Mutations in a minibinder against the Tn916 transposase

Target, the transposase from transposon Tn916 (Bacteroidota): MNYVQEHFTFRNLGVYICLSAGMRIGEVCALTWEDIDTDNGIISVNRTIQRIYVIEDGTRRTELILDTPKTKNSIREIPISKDLLRILKPFKKIVNPTFFVLTNDAKPTEPRTYRSYYKNLMKELKMPELKFHGLRHSFATRCIESNCDYKTVSVLLGHSNISTTLNLYVHPNMEQKKKAIEQMFKALR

Starting binder, 67 residues in three helices: MSVEELLISIFRSLVANIRRGKRSEAIRKADQVIQLLKAFESDSSGDDRRLARELIREAKRLRRRLA

Folding the sequences together gives this model.
Amino acid sequence: MNYVQEHFTFRNLGVYICLSAGMRIGEVCALTWEDIDTDNGIISVNRTIQRIYVIEDGTRRTELILDTPKTKNSIREIPISKDLLRILKPFKKIVNPTFFVLTNDAKPTEPRTYRSYYKNLMKELKMPELKFHGLRHSFATRCIESNCDYKTVSVLLGHSNISTTLNLYVHPNMEQKKKAIEQMFKALR
Amino acid sequence: MSVEELLISIFRSLVANIRRGKRSEAIRKADQVIQLLKAFESDSSGDDRRLARELIREAKRLRRRLA
Repeated sequence: MNYVQEHFTFRNLGVYICLSAGMRIGEVCALTWEDIDTDNGIISVNRTIQRIYVIEDGTRRTELILDTPKTKNSIREIPISKDLLRILKPFKKIVNPTFFVLTNDAKPTEPRTYRSYYKNLMKELKMPELKFHGLRHSFATRCIESNCDYKTVSVLLGHSNISTTLNLYVHPNMEQKKKAIEQMFKALR
Repeated sequence: MSVEELLISIFRSLVANIRRGKRSEAIRKADQVIQLLKAFESDSSGDDRRLARELIREAKRLRRRLA
């Protein structure tokens, strides 16, 4: 299926990044090229974008803010997969490091606008029920199925506690449960 | 997604831009696409490198027609 790649946009690249790194929508909207270290294979999650109300002279308007995440666990480094690294390295050679990845410009796109873009893209792909947050769930699922422990997944997702990560996987299959219990008994020996 | 699929999608983005009929935008897009394709040519080998070279050649032809 090549609908996502019918023609290139930086916004489509952002969807692939989220699928590969599990970032929140405000985090990927705030991502700049300097946050991506292709030499060390790391994406640094340092900021998020949100729209707030600003009250001025009795009138109300909205304003975009670029803010650090409110918890320390949301500031994190995420390893770049080999496939994503191959895609990102050529871009890093020619882009302005201070530009936002989703726009390749000094001005970001806001999360509401990007969510609408994603929703339209999923309609074109005949997958209208795939919410943006599902990209992050897919990342987490693939990590767990590759035997990444829940604590590590929680760190990569920027959760403040492991229970948030566990709620994504409330019911692992019975064979995995038996395996985990058996391994725990061996380790206690 | 493969590098091949990405290269083709990058080139298609130029074609789509040209079809919109805004000449100055299409010139800028062509320059950006050529620069990006060259970066992939430098980092690729084998069939991917050959494809990048062909797409660069075609993008330059389109660029000249816009000028």

The site has two main parts. Binder helix 1 lies along target Glu6, His7 and Phe8, while helix 2 covers a nonpolar patch formed by target Pro90, Phe91 and Ile94, with Ile87 and Lys93 alongside. All structures and changes in binding described here are computed, and none is measured. Each mutant is built on and compared with the template, the best design up to that point.

Mutant 1. With A16V, the predicted affinity for the target stays about where it was. Ala16, on binder helix 1, has no stable contact with the target, whereas valine reaches target Tyr3 and His7. The added contact brings no clear benefit, and the starting design remains the template.

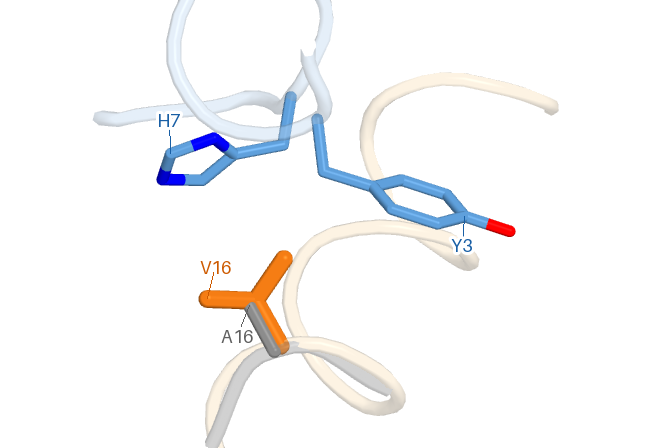
A16V beside target Tyr3 and His7, with the old side chain in gray, the new one in orange and target residues in blue. Throughout, dashed lines are the polar contacts of just the one model drawn; some don't hold up in repeat predictions, and the text doesn't count them.

Mutant 2. For the mutant combining A16V, L36I and R57E, the modelled strength of binding grows. Binder Val16 rests against target His7, and Ile36 on helix 2 keeps the leucine's partners, target Phe91 and Ile94. Position 57 on helix 3 makes no lasting contact with either charge. Since A16V alone is neutral, the gain may reflect a better fit of isoleucine, an indirect effect of charge, or the combination. All three mutations enter the template.

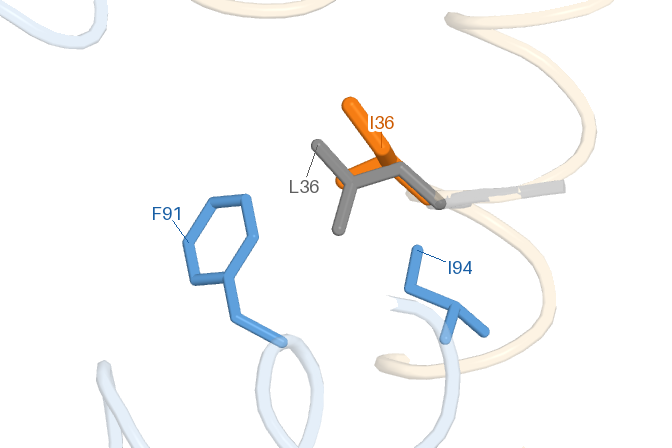
L36I with target Phe91 and Ile94.

Mutant 3. The predicted binding outlook for L6M is favorable. At this helix 1 position, methionine lies against target Phe8 and Ile87, just as leucine does. Its longer, unbranched side chain may settle more easily between these nonpolar residues, although the unchanged partners do not establish this. Met6 is carried forward.

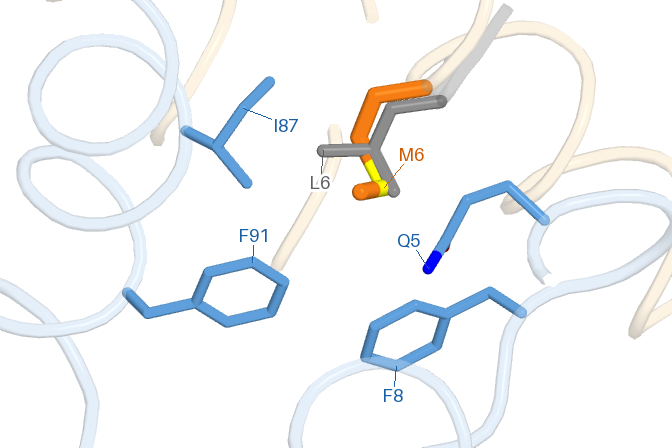
L6M among target Gln5, Phe8, Ile87 and Phe91.

Mutant 4. Together, M6V, Q35M and A39Y make predicted binding much weaker, and no reliable bound structure emerges. In the template, which is kept, Met6 contacts target Phe8 and Ile87, while on helix 2 Gln35 meets target Ile94 and Ala39 meets Pro90 and Ile94. Valine may be too short and tyrosine too bulky for these spaces, but the effects cannot be separated.

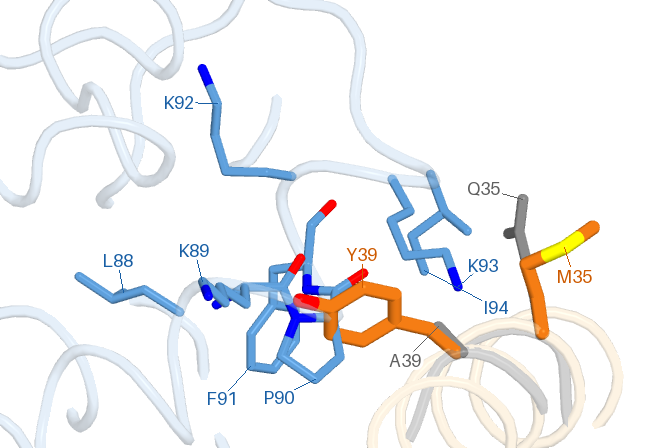
A39Y and Q35M overlaid on the template's pose, with target residues Leu88 to Ile94.

Mutant 5. The computed affinity of the E5K, S9E and F40Y mutant comes out far behind that of the template, and its placement is uncertain. Binder Glu5 has no regular partner, but Ser9 hydrogen-bonds to the backbone of target Phe8, and binder Phe40 covers target Ile87, Pro90 and Phe91. A larger, charged residue beside that backbone or a hydroxyl in the nonpolar patch could each be costly. None of the mutations is kept.

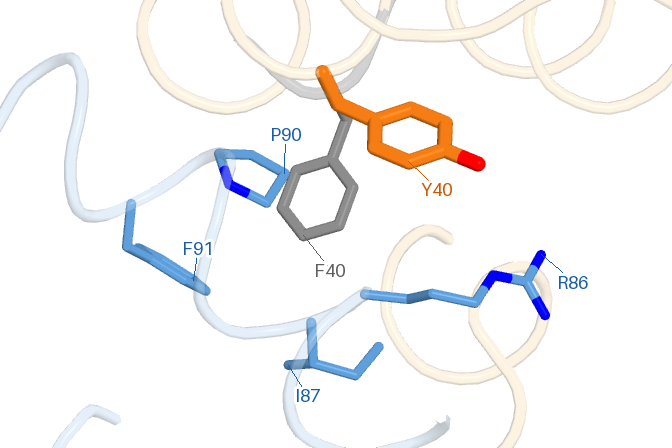
F40Y overlaid on the template's pose, with target Arg86, Ile87, Pro90 and Phe91.

Mutant 6. The computed result for Q32G is much weaker binding, with no dependable model of the complex. Binder Gln32 only grazes target Phe10 and Asn104, so its contacts do not explain a loss this large. Glycine favors helices poorly and may destabilize helix 2, which carries much of the interface. The template keeps Gln32.

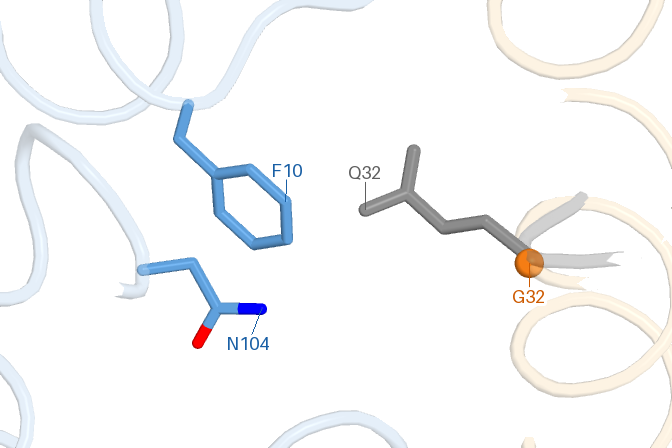
Q32G overlaid on the template's pose, with target Phe10 and Asn104.

Mutant 7. With S9D, R12L and D43L, the predicted affinity falls sharply, and the binder has no well-defined position. All three replace residues with polar contacts: binder Ser9 and Arg12 hydrogen-bond to the target backbone at Phe8 and Glu6, respectively, and binder Asp43 forms a salt bridge with target Lys93. Leucine side chains can make neither kind of bond, and aspartate ordinarily cannot donate a hydrogen bond as serine can. Any of these losses may contribute, and the template stands.

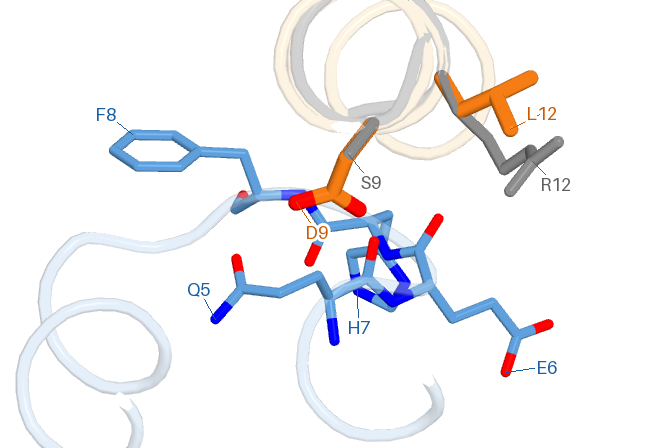
S9D and R12L overlaid on the template's pose, with target Gln5, Glu6, His7 and Phe8.

Mutant 8. For the E5I, S9N, Q35A and D43R mutant, the expected strength of binding shrinks greatly, leaving no trustworthy bound structure. Arginine puts a positive charge where binder Asp43 pairs with the positive target Lys93. Asparagine may also fit poorly in the serine's place beside target Phe8, and alanine offers target Ile94 less surface than glutamine. The cause is unresolved, and the mutant is dropped.

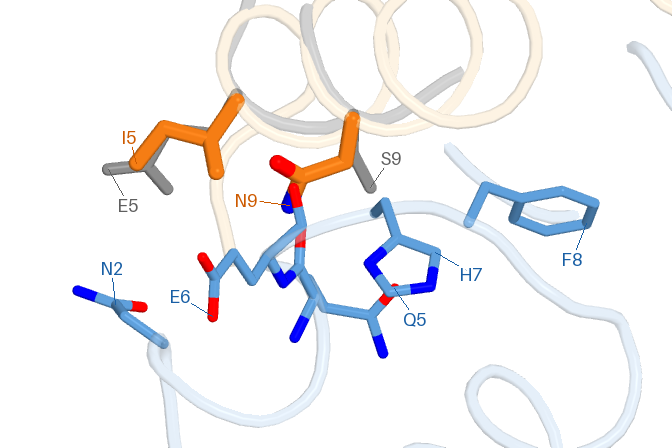
S9N and E5I overlaid on the template's pose, with target Asn2 and Gln5 to Phe8.

Mutant 9. For S42D, the predicted outlook for binding is roughly neutral. Ser42 on binder helix 2 hydrogen-bonds to target Lys93, whereas aspartate only brushes that lysine. Attraction between the opposite charges may offset the lost bond. The template is unchanged.

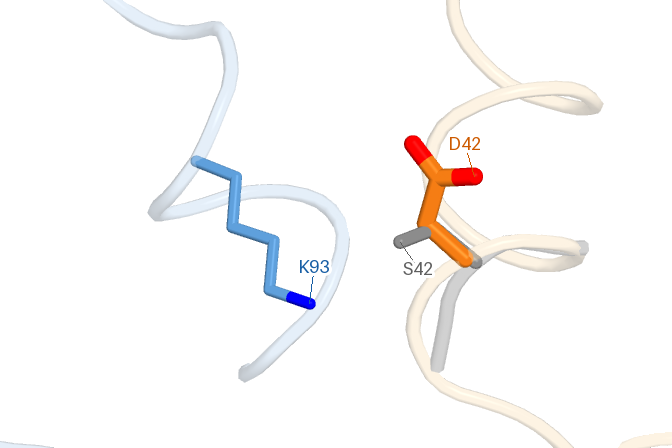
S42D with target Lys93.

Mutant 10. Q35F makes modelled binding far weaker, and the binder can no longer be placed with confidence. Binder Gln35 lies against target Ile94, a neighbor that might seem to suit a nonpolar replacement. The loss from this single mutation suggests that a broad, rigid ring is a poor shape for the space. Gln35 stays in the template.

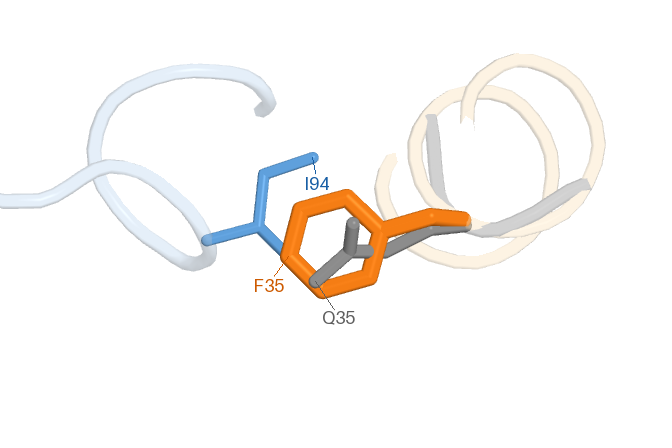
Q35F overlaid on the template's pose, with target Ile94.

Mutant 11. Set against the template, the V3F, A39F and S42V mutant trails badly in predicted affinity and has no settled binding mode. In the template, Val3 touches target Arg86, Ala39 sits against target Pro90 and Ile94, and Ser42 bonds to target Lys93. Crowding by a ring at position 39 would agree with mutant 4, though added bulk at position 3 and the missing hydroxyl at 42 may also matter. The mutations are discarded.

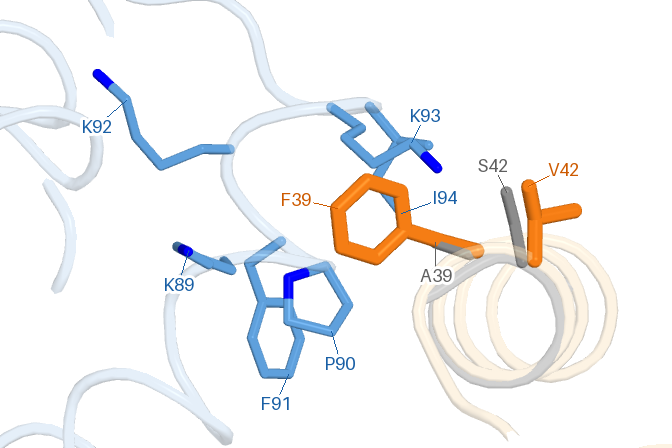
A39F and S42V overlaid on the template's pose, with target residues Lys89 to Ile94.

Mutant 12. For S42D, D43E and K60E, the computation gives tighter binding. Binder Glu43 preserves the aspartate's contact with target Pro90 and its salt bridge to Lys93, and the longer side chain also reaches target Lys89. Binder Asp42 makes only glancing contact with Lys93, and position 60 on helix 3 has no consistent partner before or after. Because S42D alone is neutral, the extra reach or the greater overall negative charge near these lysines plausibly helps. All three mutations join the template.

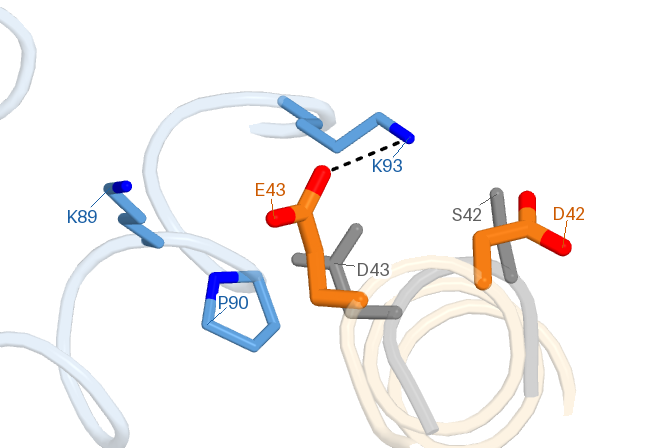
D43E and S42D with target Lys89, Pro90 and Lys93.

Mutant 13. With L7A, Q35A, D42S and S44T, the computed affinity drops steeply, and the bound arrangement is uncertain. Binder Leu7 and Ser44 have no persistent target contacts, and D42S restores a serine that earlier templates tolerate. Shortening Gln35 may weaken its contact with target Ile94, while shortening Leu7 may loosen the binder's own fold. Neither explanation is tested alone, and the template is retained.

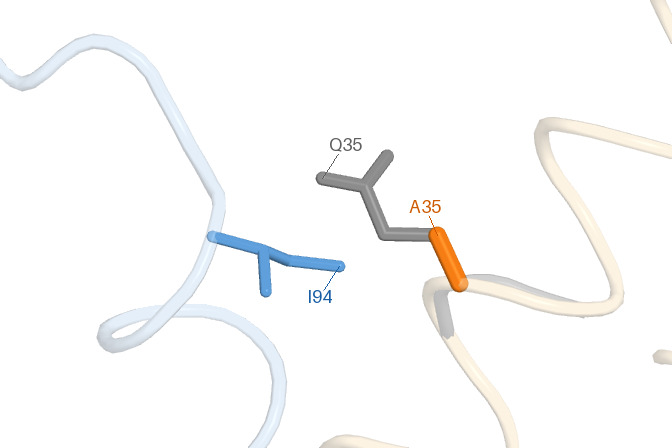
Q35A overlaid on the template's pose, with target Ile94.

Mutant 14. For the M1N, Q35Y and A39Y mutant, predicted binding strength declines severely, without a credible bound structure. Binder Met1 normally leans on target Tyr16 and Leu188, a nonpolar contact that asparagine is unlikely to match. The two tyrosines bring rings to positions facing target Pro90 and Ile94, so crowding is again plausible, as in mutants 4, 10 and 11. The template is left as it is.

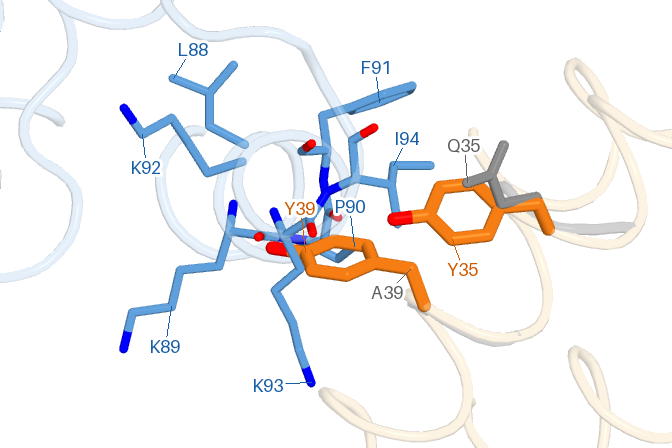
A39Y and Q35Y overlaid on the template's pose, with target residues Leu88 to Ile94.

Mutant 15. The modelled binding outlook for R19E is about neutral. Neither arginine nor glutamate at this helix 1 position engages the target steadily here, and elsewhere binder Glu43 loses its contact with target Lys89. That contact therefore appears dispensable. The mutant does not replace the template.

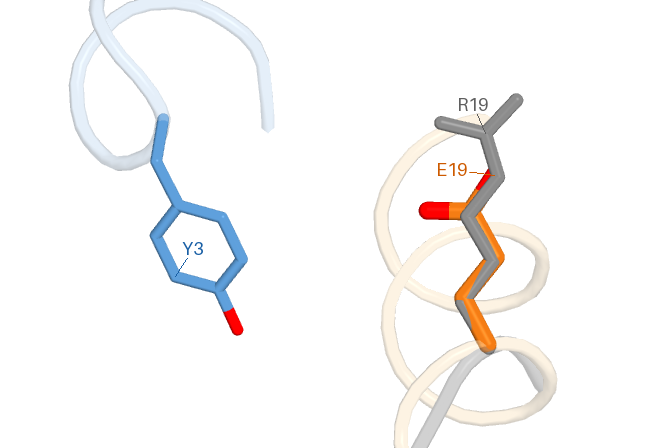
R19E with target Tyr3.

Mutant 16. Combining R19E, Q32E, Q35L and D48E makes predicted binding stronger. Binder Glu19 now hydrogen-bonds to target Tyr3, and Glu48 on helix 3 forms a salt bridge with target Arg86 that the shorter aspartate does not make. Binder Leu35 keeps the contact with target Ile94, perhaps supplying nonpolar surface without the bulk of a ring. Binder Glu32 skims target Phe10 but no longer Asn104, and Glu43 again parts from target Lys89. R19E alone is neutral, and no single mutation can be credited with the gain. All four are adopted.

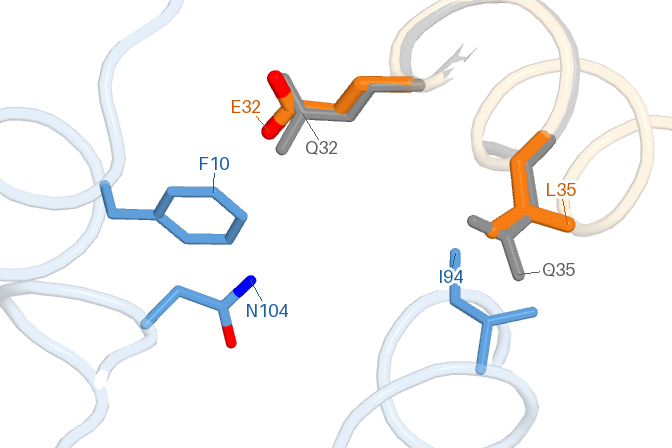
Q35L and Q32E with target Phe10, Ile94 and Asn104.

Mutant 16 is the best design overall, with a confidently modelled interface and far better predicted binding than the starting design. It carries L6M, A16V, R19E, Q32E, Q35L, L36I, S42D, D43E, D48E, R57E and K60E.

Final binder: MSVEEMLISIFRSLVVNIERGKRSEAIRKADEVILILKAFEDESSGDERRLARELIEEAERLRRRLA

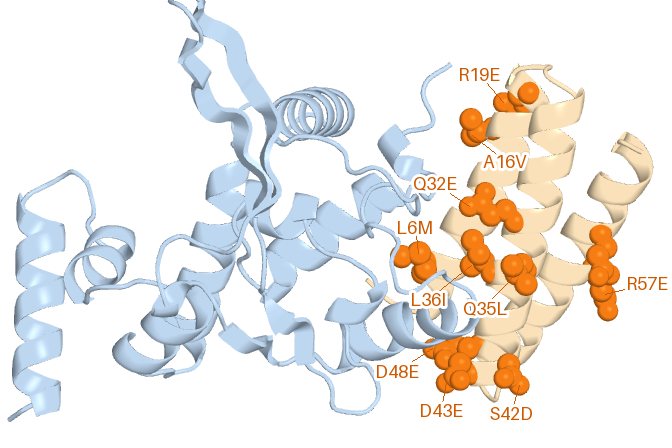
The whole final complex, with the target in pale blue, the binder in pale orange and side chains that differ from the start as orange spheres.

The predictions favor a binder with a closely fitted nonpolar center and an acidic rim. On helix 1, they favor methionine at position 6 against target Phe8 and Ile87, the only gain traced to a single mutation. A small serine at position 9 bonds to the backbone of target Phe8, while binder Ile10, Arg12, Ser13 and Val16 cover the target's His7 and Phe8 loop. On helix 2, aliphatic Leu35 and Ile36, small Ala39 and aromatic Phe40 fit the patch of target Ile87, Pro90, Phe91 and Ile94. At the rim, binder Asp42 and Glu43 pair with target Lys93, Glu48 with target Arg86, and Glu19 with target Tyr3, although these acids show their benefit only in combinations.

The predictions argue most directly against glycine at binder position 32 and phenylalanine at 35. With less certainty, because the mutations occur in groups, they also disfavor aromatic rings at 39, alanine or tyrosine at 35, larger polar residues in place of Ser9, and removal of the negative charge at 43.